The surface we are looking at belongs to a UspA domain-containing protein from Streptomyces. It takes in one face of a helix, the neighbouring strands and their nearby loops, mixing charged side chains with aromatic and aliphatic ones. Our binder is an antibody Fv, numbered sequentially along each chain. Every structure and every change in binding here is computed, and none is measured at the bench.

The target: MSETIEPLIVVGVDGSNHSKEALRWGVAQAKAIGGRVHAVMSWEWNTNPFAVGHGTPDELVGAEETARQRLADTVASAVGTSPGVPVFRRVEHGSPAQVLVDASKEAELTVVGTRGYGGFKGVLLGSVSQQVVQYAACTVVVVRAGEDED

The starting antibody: VH: QVHLVQSGAEVKEPGSSVTVSCKASGGTFRSSSISWVRQAPGQGLEWMGGIILSSGLATSAQRFQGRVTFTADESTTTVYMDLSSLRSDDTAVYYCARKPRWRPNVDSPDSNNGFDSWGQGTLVTVSS VL: EIVMTQSPATLSLSSGERATLSCRASRSLSTSVAWYQQKPGQAPRLLIYDASNRATGFSARFAGSGSGTEFTLTISSLQSEDSAIYYCQQTRGSLLHTFGQGTKVEIK

A model of the two together, with the target as the first chain:
Amino acid sequence: MSETIEPLIVVGVDGSNHSKEALRWGVAQAKAIGGRVHAVMSWEWNTNPFAVGHGTPDELVGAEETARQRLADTVASAVGTSPGVPVFRRVEHGSPAQVLVDASKEAELTVVGTRGYGGFKGVLLGSVSQQVVQYAACTVVVVRAGEDED
Amino acid sequence: QVHLVQSGAEVKEPGSSVTVSCKASGGTFRSSSISWVRQAPGQGLEWMGGIILSSGLATSAQRFQGRVTFTADESTTTVYMDLSSLRSDDTAVYYCARKPRWRPNVDSPDSNNGFDSWGQGTLVTVSS
Amino acid sequence: EIVMTQSPATLSLSSGERATLSCRASRSLSTSVAWYQQKPGQAPRLLIYDASNRATGFSARFAGSGSGTEFTLTISSLQSEDSAIYYCQQTRGSLLHTFGQGTKVEIK
């Protein structure tokens, strides 16, 4: 016998202004429906495109810690420390699209911005958002933000 | 409730290898990491390494690097520890343990969870 | 590597007394500490997580406290079934989780 739990809203967060607006939207929606939020940020071993090598255990822990700190800072910046609904911070190893598509399997809604960190001006949807829209297991909300300052 | 069931006890010769399996049932497989912890007779708990189930990323404690491998098979919800070049001081009980990366309906960061499910342990004896 | 140091090694008390177990971390952990109870022949059981949250199935007699580098487990009225070895553990992140060496609690 399964327990029924509050509706889950997953929000993809990468520190960009687009992702902060997505998080604000997700929190507002959670308030409206009595739900809860997972703010999800991905991490990978090597985020520097010019570095090549194997990760030691300490380096892998360092990469995860960096993502966790960035996520905490981003959530605090976007919705404060008392947002009025449960907001869980999740860091997940993997590509941003894979992480969000996997998380969507647990969610009522998956919320993304129109572009992420490093998105090109003039592209209507960034590549992560396109993949999430195409492959997510739940309803996807794409939140448009103001222009162009990341 | 997550249940972890491990393979049975093993008696091994020095220099050989052992594989211990850990089958998970209940709960969500991909939302966890699995660690391996061993306990030599009369000794404390020693973390050996682990694997993040959603991505397959694995690492080990430095003293086991080069000798231990962790893998997972999502289709059978089973995690494996392979330990090679066995020595008599590898005689221990080997536990698998789950760390959830997040908990439903609990307002805490995933990094602060403990190992909330443990296998029953697998005794590996390496004859001298 | 974060080293977790427990004291005392053994704590022998009478039934009904208060037991206090200490755990010190070599670096600040905020509240990323768990405690485990292990009885002979059994796997460890999660007792406390996030320094102070009691796991399901344990009496309110068990309380965890502390942050940073100093952590404490208290058993307010020791019962015979509390005889066990107690381990603290640093739980920061998904990987690399060191244990203290354990404190044995026994009833006189």

At the outset, the heavy-chain loops cover the target's strands, while light-chain CDR-L3 meets the helix. Each variant is built from, and compared with, the best design so far, which we call the parent.

## Heavy-chain 31 and 107

The heavy-chain Ser31Arg/Asp107Ile variant should bind about as well as the parent. Arg31 forms a salt bridge with target Glu106, where serine had no lasting partner. Ile107 keeps the aspartate's contact with target Phe88 and adds Pro86. Both look chemically sensible, yet together they bring no predicted gain, and the parent stays.

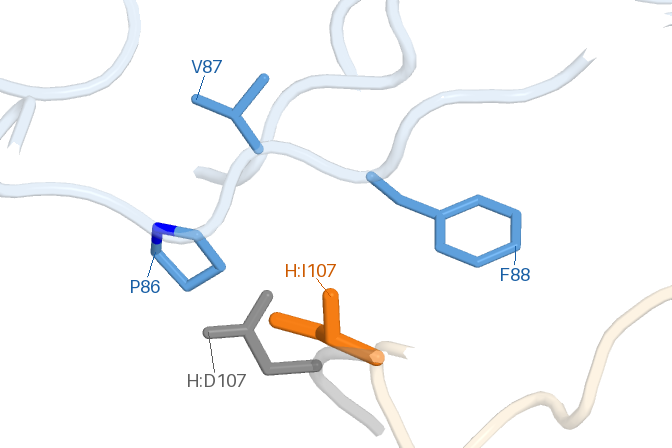
Heavy-chain Asp107Ile beside target Pro86, Val87 and Phe88, with the old side chain gray, the new one orange and the target blue. These views use one predicted model apiece and draw its polar contacts as dashes; the text follows the consensus of the predictions, so the two can differ.

## Heavy-chain 102 and 106, light-chain 94

Heavy-chain Trp102Ile/Val106Leu with light-chain Ser94Tyr yields a binder predicted to grip far less firmly. In the parent, Trp102 lies against target His38 and Arg90, Val106 grazes Phe88, and Ser94 hydrogen-bonds to Glu64. The variant cannot be placed reliably, so we can only suspect the lost indole or the crowding near Glu64. We keep the parent.

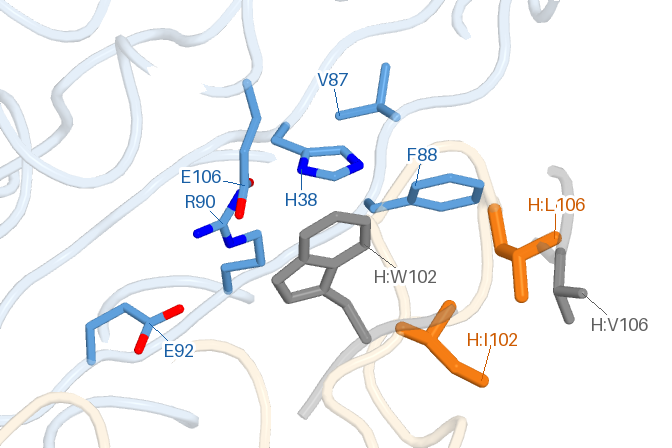
Heavy-chain Trp102Ile/Val106Leu, overlaid on the parent's pose, near target His38, Phe88 and Arg90.

## Light-chain 93 and 95

With light-chain Gly93Leu/Leu95Gly, predicted affinity falls steeply, and we set the pair aside. The original residues only brush target Glu64 and Val61, respectively, and no dependable pose emerges for the variant. Such faint contacts explain little; perhaps moving the glycine changes the shape CDR-L3 can adopt.

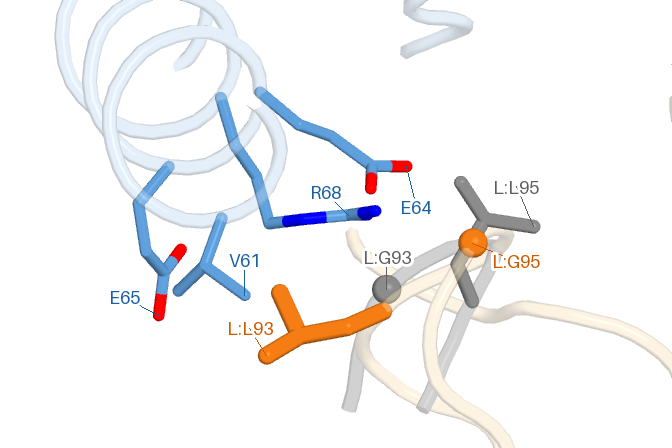
Light-chain Gly93Leu/Leu95Gly by target Val61, Glu64 and Glu65.

## Heavy-chain 104 and 105

Heavy-chain Pro104Glu/Asn105Asp leaves us with a stronger predicted binder, which becomes the parent. Proline had no consistent contact, but Glu104 forms a salt bridge with target Arg36, hydrogen-bonds to His38 and rests against Phe88. Asp105 gives up the asparagine's faint contacts.

The pose also shifts, bringing heavy-chain Leu57 against target Trp45 and pairing heavy-chain Asp110 with target Arg89. An acidic loop plausibly suits these arginines, though the two replacements share the credit.

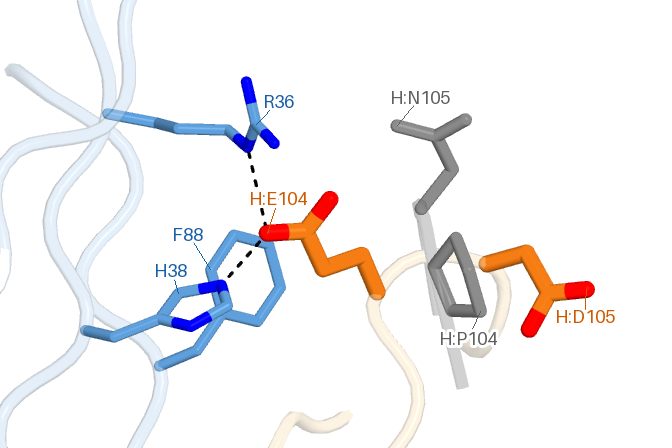
Heavy-chain Pro104Glu/Asn105Asp near target Arg36, His38 and Phe88, with the earlier binder laid onto the new pose.

## Heavy-chain 55

Heavy-chain Ser55Thr signals a possible loss of affinity in the prediction. Serine both touches target His93 and hydrogen-bonds to it; threonine keeps only the touch. Both carry a hydroxyl, so the extra methyl presumably prevents it from pointing the right way. Serine stays.

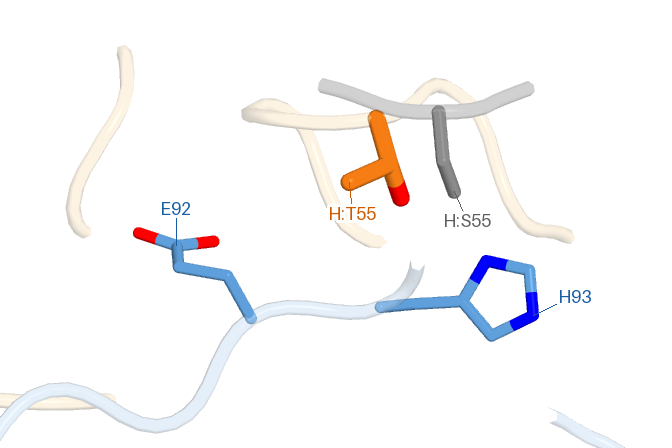
Heavy-chain Ser55Thr next to target Glu92 and His93.

## Heavy-chain 30

The heavy-chain Arg30Ser variant should bind about as tightly as the parent. The arginine's salt bridge with target Asp102 disappears, and serine finds no substitute. That bridge seems to contribute little, as is common when charges are exposed to water. With nothing gained, the parent stands.

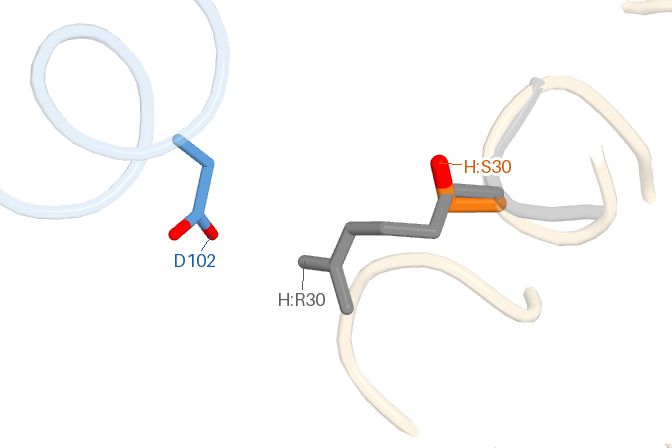
Heavy-chain Arg30Ser opposite target Asp102.

## Heavy-chain 59

Heavy-chain Thr59Ile gives a binder expected to grip just about as firmly. Threonine skims target Pro57 and Leu60, whereas isoleucine settles against both and reaches Trp45. Meanwhile, light-chain Leu95 loses its contact with target Leu60. One hydrophobic contact may simply be traded for another, and we retain threonine.

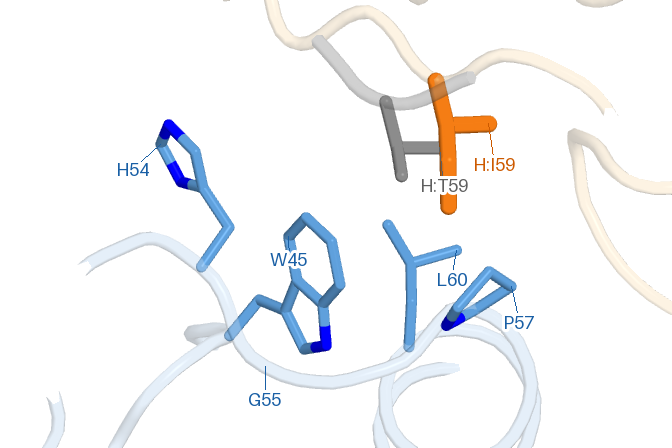
Heavy-chain Thr59Ile among target Trp45, Pro57 and Leu60.

## Heavy-chain 52 and 57

As a result of heavy-chain Ile52Tyr/Leu57Thr, modelled affinity drops sharply. In the parent, Ile52 leans on target Trp43, and Leu57 nestles among Trp43, Trp45, Leu60 and His93. The variant has no trustworthy pose. A bulky ring and a shorter, polar side chain may fit this hydrophobic patch poorly, but we cannot separate their effects. Neither is kept.

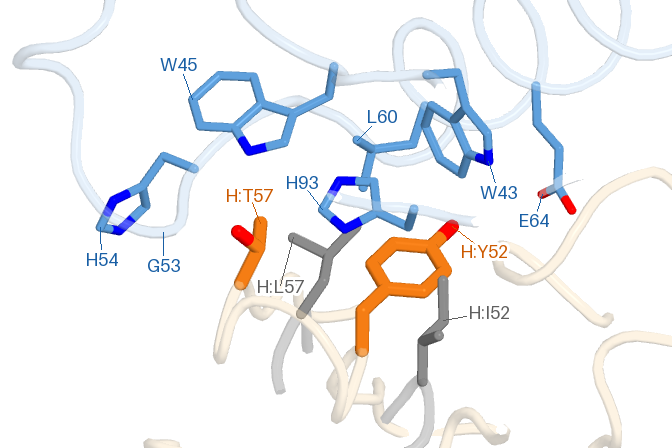
Heavy-chain Ile52Tyr/Leu57Thr near target Trp43, Trp45, Leu60 and His93.

## Heavy-chain 55, 102 and 110

Heavy-chain Ser55Ile/Trp102Tyr/Asp110Glu makes for a much weaker predicted binder, and is discarded. In the parent, Ser55 hydrogen-bonds to target His93, Trp102 contacts His38 and Arg90 and hydrogen-bonds to Glu92, and Asp110 pairs with Arg89. The variant's placement is too uncertain to read. Isoleucine cannot supply serine's hydrogen bond, which echoes the threonine result, but any of the three may contribute.

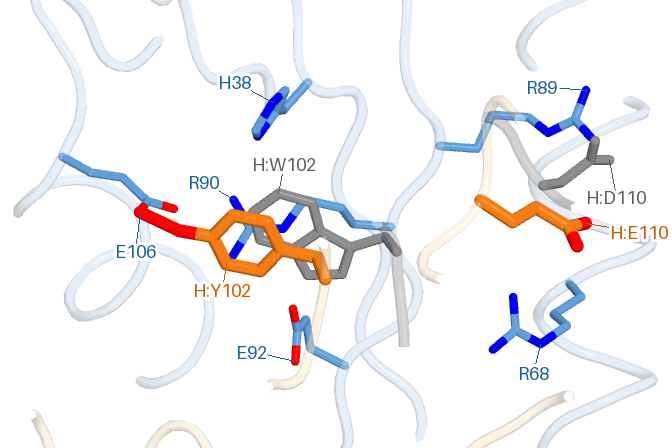
Heavy-chain Trp102Tyr/Asp110Glu around target His38, Arg89, Arg90 and Glu92.

## Light-chain 92 and 94

For light-chain Arg92Tyr/Ser94His, the prediction flags a large loss of affinity. Arg92 had lain against target Glu65, and Ser94 had hydrogen-bonded to Glu64 through both backbone and side chain. Again we have no convincing pose. Removing a positive charge and adding rings probably sits badly with this acidic stretch of helix, so the parent remains.

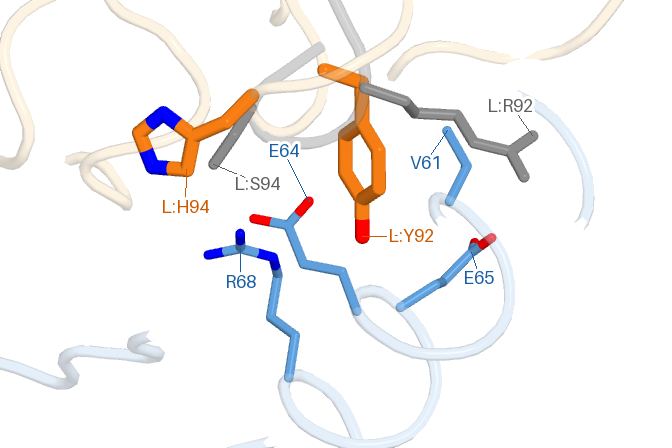
Light-chain Arg92Tyr/Ser94His facing target Glu64, Glu65 and Arg68.

## Heavy-chain 101, 103 and 110

The heavy-chain Arg101Gly/Arg103Tyr/Asp110Thr variant should bind more tightly, and it takes over as parent. Where Arg103 only grazed target Phe88, tyrosine lies against His38, Phe88 and Arg90 and hydrogen-bonds to His38. Gly101 surrenders a salt bridge with target Glu92, and Thr110 surrenders one with Arg89.

The pose shifts again. Heavy-chain Arg30 parts from target Asp102, while heavy-chain Trp102 leaves target His38 and Arg90 for Glu64 and Arg68, making a backbone hydrogen bond with Val91. Glycine may permit this rearrangement and tyrosine may anchor it, but neither is tested alone.

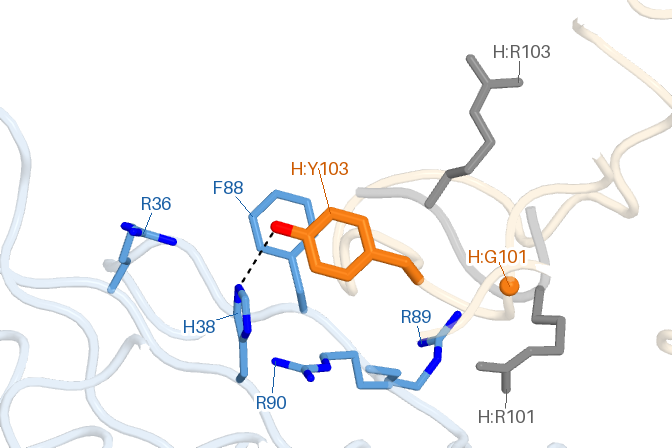
Heavy-chain Arg101Gly/Arg103Tyr near target His38, Phe88 and Arg90, with the earlier binder laid onto the new pose.

## Heavy-chain 54 and 112, light-chain 93

Heavy-chain Ser54Arg/Asn112Ser with light-chain Gly93Arg produces a far looser predicted grip, and we drop it. Arg54 turns a faint contact into salt bridges with target Glu92 and Asp102. Ser112 loses a slight touch on target Arg68, and Arg93 meets Val61 where glycine brushed Glu64.

Other contacts are reshuffled: heavy-chain Ile52 leaves target Trp43, Ser55 loses its packing against target His93, and Tyr103 loses its hydrogen bond to target His38. The new charge pairs may come at the cost of the existing fit.

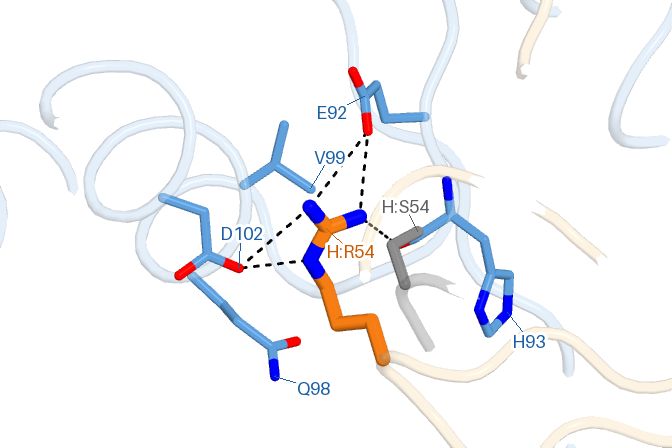
Heavy-chain Ser54Arg beside target Glu92, His93, Gln98 and Asp102.

## Heavy-chain 107

With heavy-chain Asp107Glu, predicted affinity rises, and we have a new parent. Aspartate hardly reached target Thr81, whereas glutamate rests against Ser82. Heavy-chain Val106 now meets target Thr81, although heavy-chain Ser111 loses a backbone hydrogen bond to target Arg68. The charge is unchanged, so extra reach toward this target loop is the likely advantage.

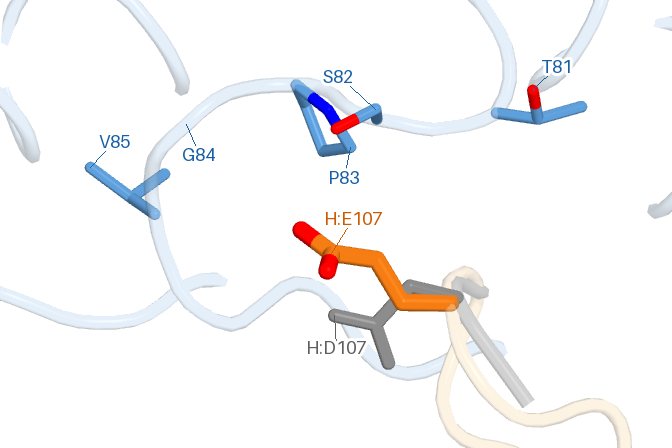
Heavy-chain Asp107Glu along target Thr81, Ser82 and Pro83.

## Heavy-chain 103, light-chain 27 and 95

Heavy-chain Tyr103Trp with light-chain Arg27Gln/Leu95Ala leaves a weaker predicted binder, so the parent holds. Tryptophan covers target His38, Phe88 and Arg90 as tyrosine did, but misses the hydrogen bond to His38. Gln27 loses the salt bridge with target Asp58, while Ala95 still touches Leu60. Despite some gains elsewhere, heavy-chain Leu57 separates from target Trp43 and Trp45, and heavy-chain Trp102 from target Glu64. Any of these losses could matter.

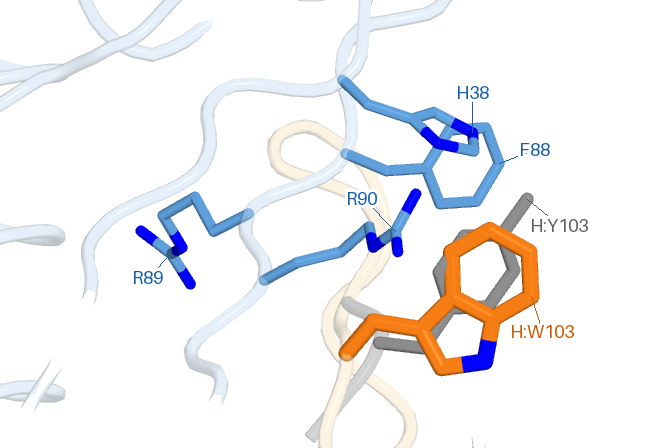
Heavy-chain Tyr103Trp against target His38, Phe88 and Arg90.

## What this target wants

The best design carries heavy-chain Arg101Gly/Arg103Tyr/Pro104Glu/Asn105Asp/Asp107Glu/Asp110Thr, all in CDR-H3. It is predicted to bind far better than the start, with a confidently modelled interface.

Its sequence: VH: QVHLVQSGAEVKEPGSSVTVSCKASGGTFRSSSISWVRQAPGQGLEWMGGIILSSGLATSAQRFQGRVTFTADESTTTVYMDLSSLRSDDTAVYYCARKPGWYEDVESPTSNNGFDSWGQGTLVTVSS VL: EIVMTQSPATLSLSSGERATLSCRASRSLSTSVAWYQQKPGQAPRLLIYDASNRATGFSARFAGSGSGTEFTLTISSLQSEDSAIYYCQQTRGSLLHTFGQGTKVEIK

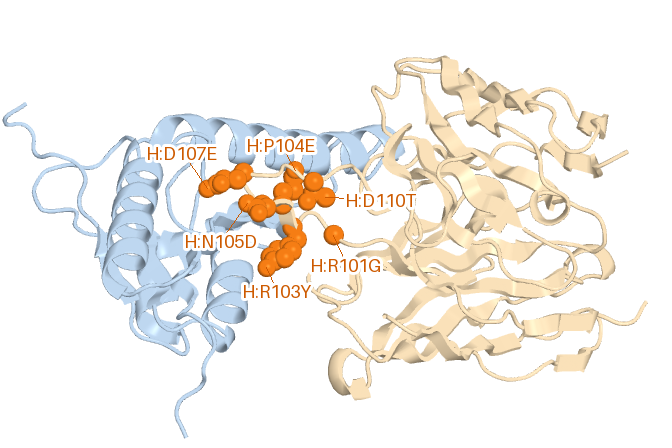
The final complex, with the target pale blue, the binder pale orange and the changed side chains as orange spheres.

The predictions favor a CDR-H3 that runs along the target's strand, with heavy-chain Trp102, Glu104 and Val106 making backbone hydrogen bonds to target Val91, Arg89 and Val87. Their preferred side chains are tryptophan at 102 against target Glu64 and Arg68, tyrosine at 103 for target His38 and Phe88, an acid at 104, now paired with target Arg68 and Arg89, and the longer acid at 107.

In heavy-chain CDR-H2, they favor aliphatic residues at 52 and 57 against the target's tryptophans, and serine at 55 for target His93. On the light-chain side, they favor Arg92 and a small, polar Ser94 for target Glu65 and Glu64, with leucines at 95 and 96 over target Leu60.

What they discourage is even a small enlargement of heavy-chain Ser55 and, judging from combined replacements only, bulk at light-chain 93 or 94 and anything smaller than tryptophan at heavy-chain 102. Avoid chasing salt bridges for their own sake: in these models, adding or removing one is a poor guide to binding.